# Swapping side chains on a nanobody against a globin

A tryptophan, set in a helix among phenylalanines and other nonpolar residues, marks this site on the target, a globin. The binder is a nanobody with three binding loops, CDR1 to CDR3. All structures and binding effects here are inferred by computation, and none has been measured.

Target sequence: MEYYESTLYELIGGAETIRRLVEAFYSKVAVHPDLKPIFPEDFTEVKEKQYLFLTQFFGGPPLYSNVYGHPMLRARHMQFPVTPTRVQAWLSCMSAAMDEIGLEGTYRDAMFERLKMTAHHMMNTPEEKEAT

Starting nanobody: QVQLQESGGGLVQPGGSLRLSCAASGRTFSFDDMSWFRQAPGKEREFVAVATMGGASTFYADSVQGRFTVSRDDAKNTVYLQMNSLKPEDTAVYYCAIEVIFFGLDTRSYWGQGTQVTVSA

Numbering is sequential along each chain. The tryptophan is target W90, initially touched by F102 and F103 of the binder's CDR3. CDR2 lies against target F53, Q56 and S65, while CDR1 reaches target H121 and T125. Each variant is made from the template, the best design so far, and compared with it.

## T52->I

In CDR2, T52->I is expected to hurt. The threonine hydrogen-bonds to target S65 and rests against G69, whereas the variant cannot be placed reliably on the target. Isoleucine is larger and lacks the hydroxyl, and either difference could be responsible.

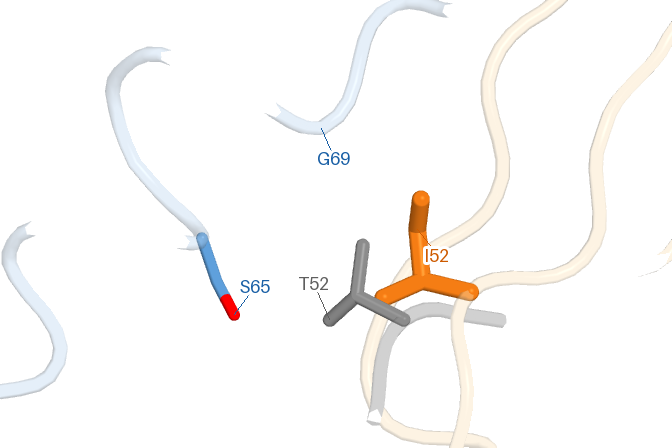
T52->I is shown with the old side chain in gray, the new one in orange, and target S65 and G69 in blue. Throughout, dashed lines are the polar contacts of just the one model drawn; only those that persist from model to model count as bonds in the text.

## R27->Q and F103->M

Together, R27->Q in CDR1 and F103->M in CDR3 are expected to make little difference, so neither is kept. Binder residue 27 trades a hydrogen bond to target T125 for contact with H121. Methionine retains much of the ring's nonpolar company, including target F53, F57 and W90, but the backbone hydrogen bond to Q50 disappears. New contacts with target M122 from binder D106 and R108 may offset the losses.

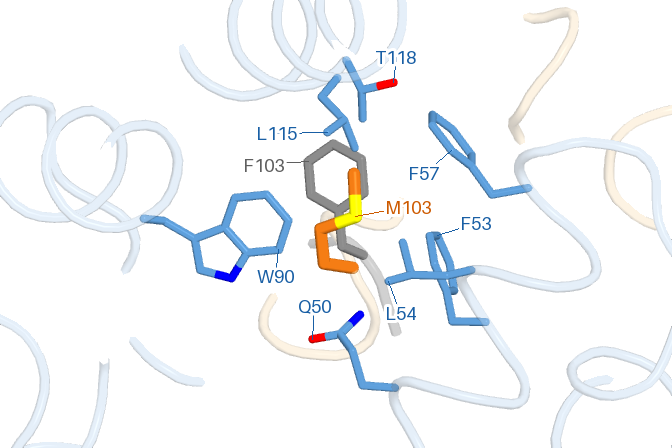
F103->M is shown among target F53, F57, W90 and L115.

## F102->I

The CDR3 swap F102->I is expected to help, and it enters the template. Phenylalanine touches target F80, V82, V87, W90, A119 and M122, of which isoleucine keeps only V82 and M122. The nanobody shifts, however, bringing its M53 onto target F57 and its A56 onto target P62. The smaller side chain may let the whole interface settle more comfortably.

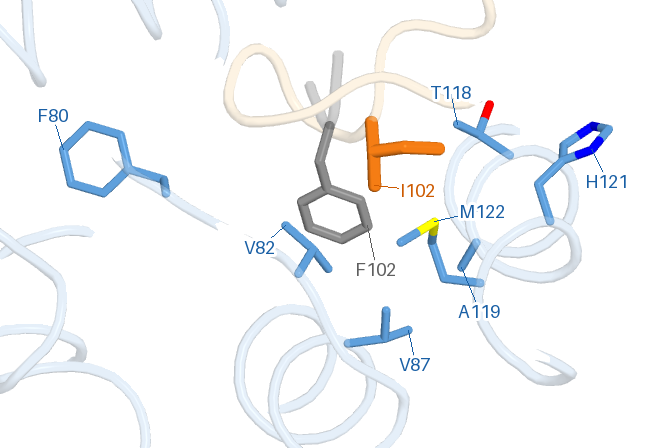
F102->I appears beside target F80, V82 and M122.

## F103->I and T107->S

Pairing F103->I with T107->S in CDR3 is expected to hurt. The pose moves, and binder residue 103 leaves target V87, L91 and L115 for K49, Q50, F53 and Y64. Binder residue 107 loses target H77 and only grazes M122. A short, branched isoleucine may fill the nonpolar pocket poorly, though the two swaps cannot be judged separately.

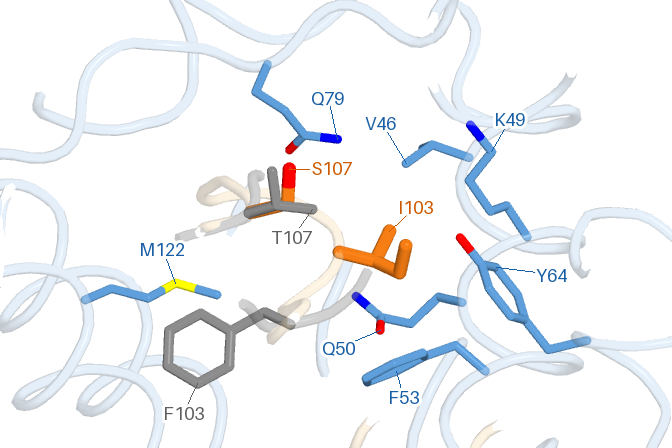
F103->I and T107->S are drawn with target K49, Q50, F53, Y64 and M122.

## E99->Q

E99->Q, at the start of CDR3, is expected to hurt. Glutamate only brushes target R76, and glutamine finds no stable partner, so direct contacts explain little. Elsewhere, the recently gained contacts with target F57 and P62 vanish while others form, suggesting an indirect effect.

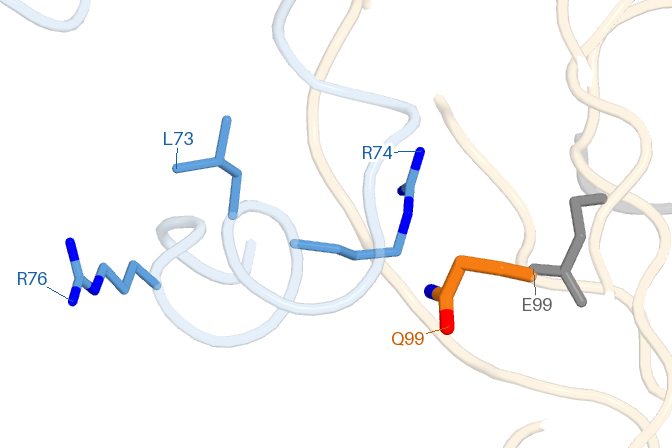
E99->Q is shown near target L73, R74 and R76.

## G104->L

With G104->L in CDR3, the swap is expected to hurt badly. Glycine's backbone hydrogen-bonds to target K49, while the leucine variant has no dependable pose. Glycine fits tight spaces and adopts backbone angles that other residues resist, and this loop may need either property.

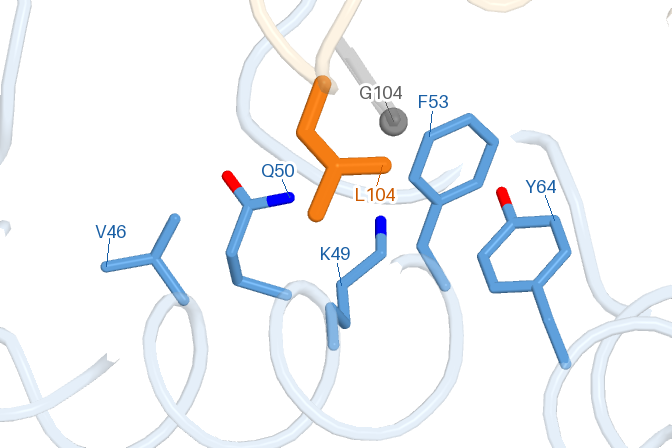
G104->L is drawn among target K49, Q50, F53 and Y64.

## M53->W

M53->W in CDR2 is expected to help and is carried forward. Tryptophan touches the same target residues as methionine: F53, Q56 and F57. Its broad, rigid ring plausibly covers this aromatic patch better than a flexible chain does. Binder G104 also gains a backbone hydrogen bond to target Y64, although binder T52 loses its bond to target S65.

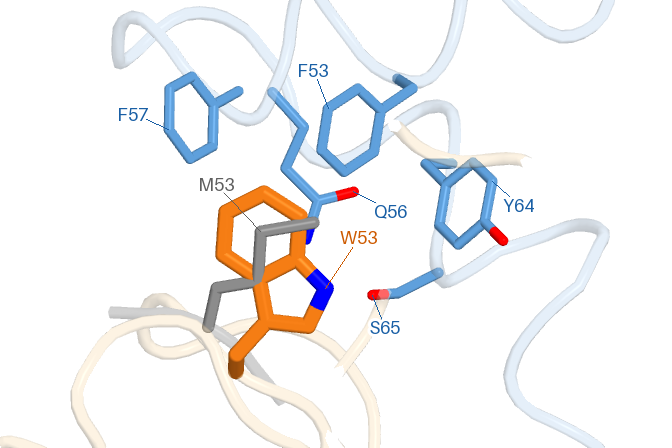
M53->W appears against target F53, Q56 and F57.

## F103->M

Made alone on this template, F103->M is expected to hurt. Methionine keeps target W90 and the backbone bond to Q50, and adds M122, but gives up F80, V87 and A119. The ring probably fills this pocket more fully. The earlier neutral result involves a different template and a second swap, so it need not transfer.

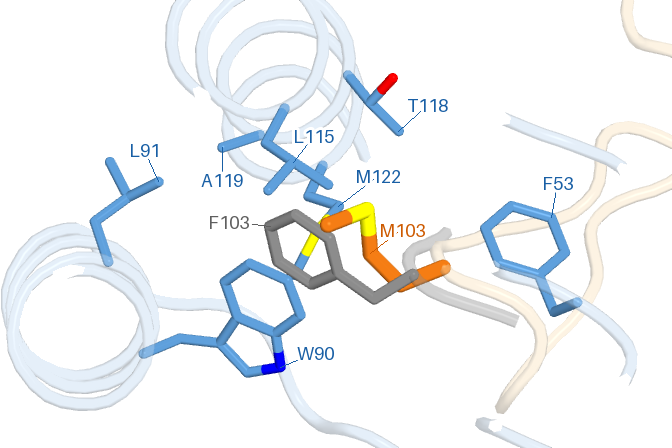
F103->M is shown with target W90, A119 and M122.

## I102->L

In CDR3, I102->L is expected to hurt. Leucine keeps target V82 and M122 and adds F80, T118 and A119. Meanwhile, binder I101 loses target F53, and binder R27 loses its hydrogen bond to target H121. Moving the side chain's branch point may improve local packing at the expense of the wider fit.

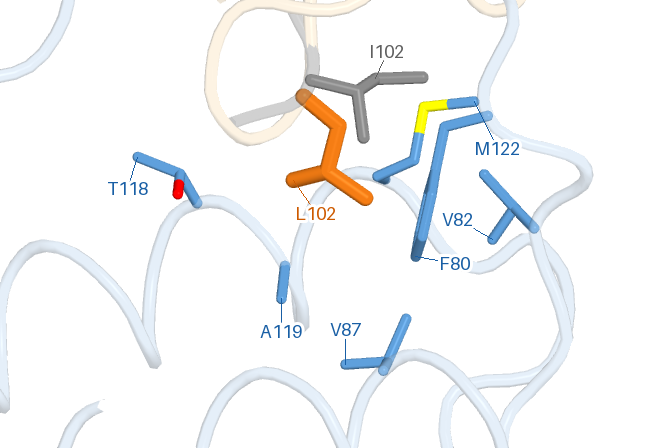
I102->L is drawn among target F80, V82, T118, A119 and M122.

## F31->Y and G104->L

Combining F31->Y in CDR1 with G104->L in CDR3 is expected to hurt severely. In the template, F31 touches target F57 and the G104 backbone bonds to target Y64; the variant yields no trustworthy arrangement. G104->L does similar damage alone and could be sufficient here, leaving the tyrosine's effect unknown.

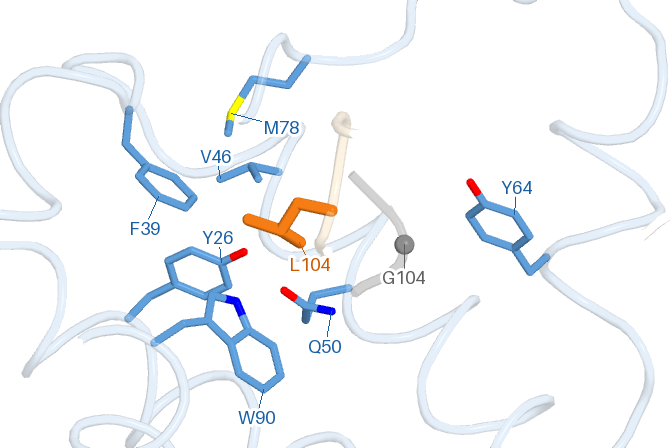
G104->L is shown near target F39, Q50 and Y64, with the variant laid onto the earlier design's pose.

## D106->T

The CDR3 swap D106->T is expected to hurt. Both side chains lie against target F80, but only aspartate hydrogen-bonds to its backbone. Threonine's hydroxyl may lack the reach or orientation to replace the carboxylate.

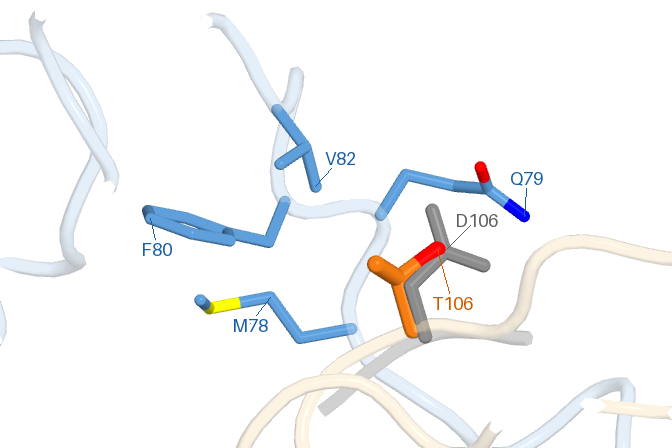
D106->T appears beside target M78, Q79 and F80.

## W53->G and F103->L

W53->G in CDR2 and F103->L in CDR3 are together expected to hurt greatly. The template's rings cover the target's F53 and F57 patch and its W90 pocket, and without them no reliable pose emerges. Shrinking both probably removes too much nonpolar surface, but their shares of the loss are unclear.

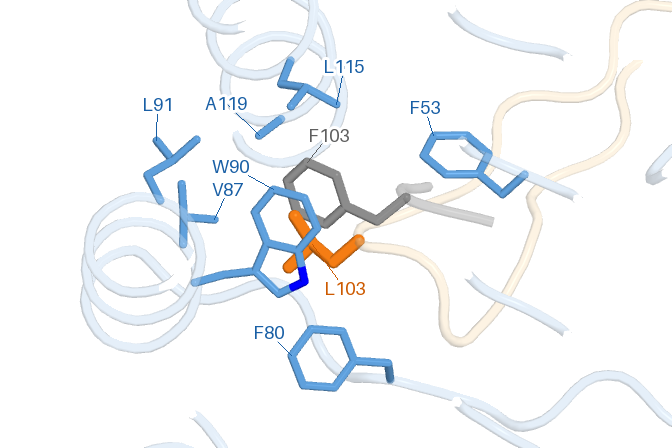
F103->L is drawn among target F80, V87, W90 and A119.

## A56->M

Little change is expected from A56->M in CDR2, and the template keeps alanine. Either residue touches target P62, and gains elsewhere come with losses. The longer side chain finds no additional partner, suggesting that its bulk is merely tolerated.

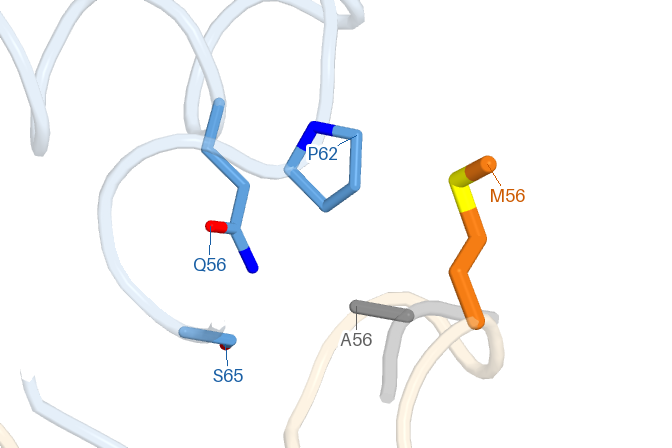
A56->M is shown near target Q56, P62 and S65.

## W53->Q and R108->V

Making W53->Q in CDR2 alongside R108->V in CDR3 is expected to hurt badly. Glutamine keeps target Q56 but loses the aromatic F53 and F57. Valine lacks arginine's hydrogen bond to the target F80 backbone and its contact with V82, only skimming H121 and M122. Either loss could matter.

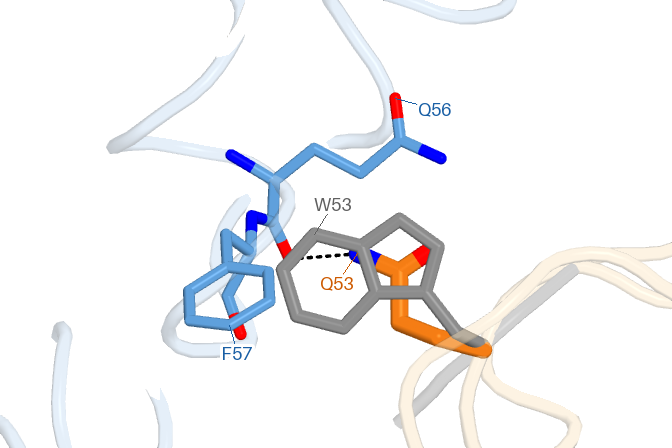
W53->Q is shown with target Q56 and F57, with the old binder laid onto the new pose.

## E99->Y and Y110->L

At opposite ends of CDR3, E99->Y and Y110->L are jointly expected to help, and both join the template. Tyrosine lies against target R74, where glutamate has no lasting contact; aromatic rings often pair well with arginine. Leucine rests on target T125 and P126, whereas the old tyrosine only grazes H121. Binder V2 and R27 also gain contacts with that target loop. Neither swap can be credited alone.

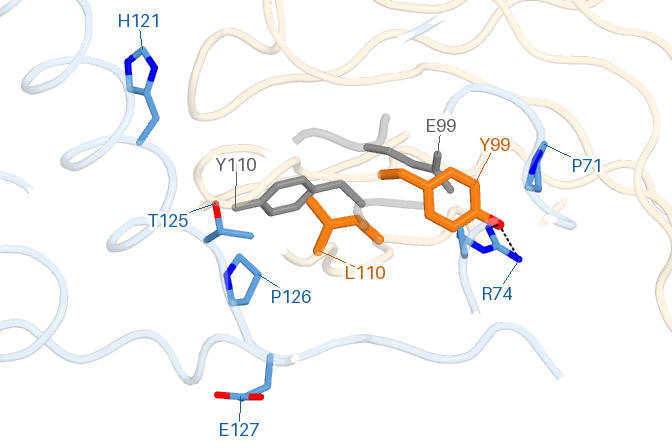
E99->Y and Y110->L are drawn with target R74, H121, T125 and P126.

## R27->S and D106->R

The pair R27->S in CDR1 and D106->R in CDR3 is expected to hurt sharply. Serine loses arginine's hydrogen bonds to target H121 and T125, probably for lack of reach. Binder R106 still touches target F80, but loses aspartate's bond to that backbone and its contacts with M78 and Q79. Weakening two polar attachments at once may explain the size of the drop.

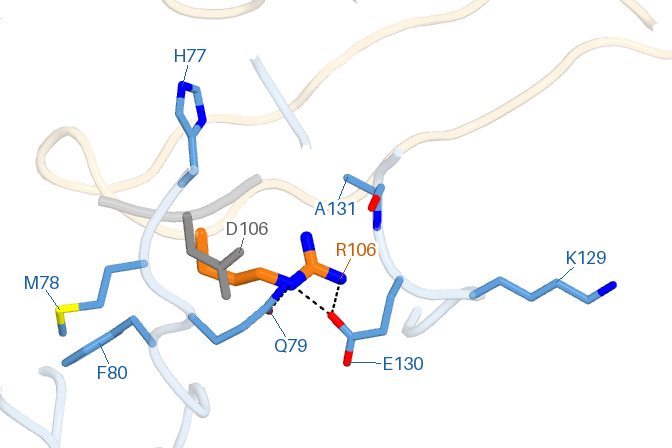
D106->R appears near target M78, Q79 and F80.

## V50->Y

In CDR2, V50->Y is expected to hurt severely. Valine sits against target P71, as do the binder's framework residues F37 and F47, while the tyrosine variant cannot be positioned with confidence. A large ring may simply overcrowd this spot.

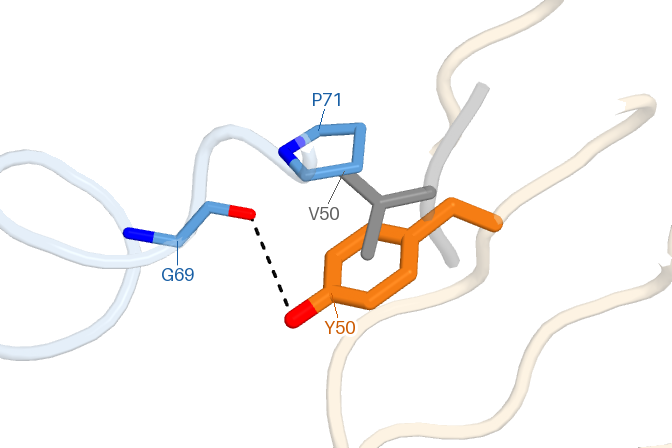
V50->Y is shown beside target G69 and P71.

## The resulting design

The best design carries M53->W, E99->Y, F102->I and Y110->L, and is predicted to be a far better binder than the starting nanobody, with a confidently modelled interface.

Final sequence: QVQLQESGGGLVQPGGSLRLSCAASGRTFSFDDMSWFRQAPGKEREFVAVATWGGASTFYADSVQGRFTVSRDDAKNTVYLQMNSLKPEDTAVYYCAIYVIIFGLDTRSLWGQGTQVTVSA

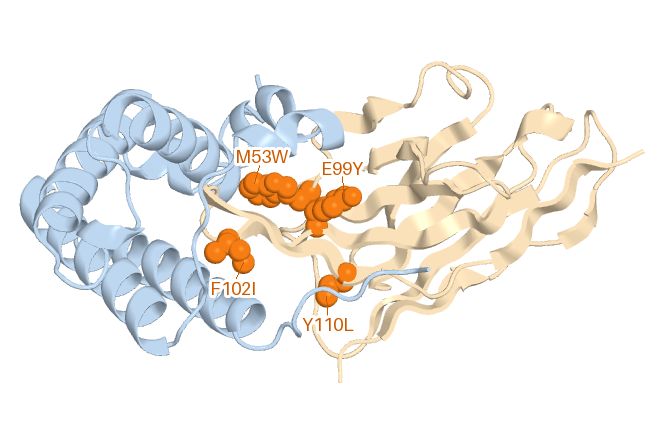
The whole final complex is shown with the target in pale blue, the binder in pale orange, and side chains that differ from the start as orange spheres.

## What this target wants

The predictions favor two aromatic anchors on the binder: tryptophan at 53 against target F53, F57 and Y64, and phenylalanine at 103 among target F80, V87, W90 and M122. Beside the second, they prefer isoleucine at binder position 102, even though phenylalanine and leucine touch more of the target, and glycine at 104.

Around this core, they favor binder D106 bonding to the target F80 backbone, and compact side chains at binder V50 and T52. Binder Y99 and L110 are favored as a pair, facing target R74 and P126 respectively. Binder R27 supplies modelled hydrogen bonds, though its separate value is untested.

The predictions argue against a large ring at binder position 50, isoleucine at 52, bulk at 104, shrinking the aromatic anchors, or removing the carboxylate at 106.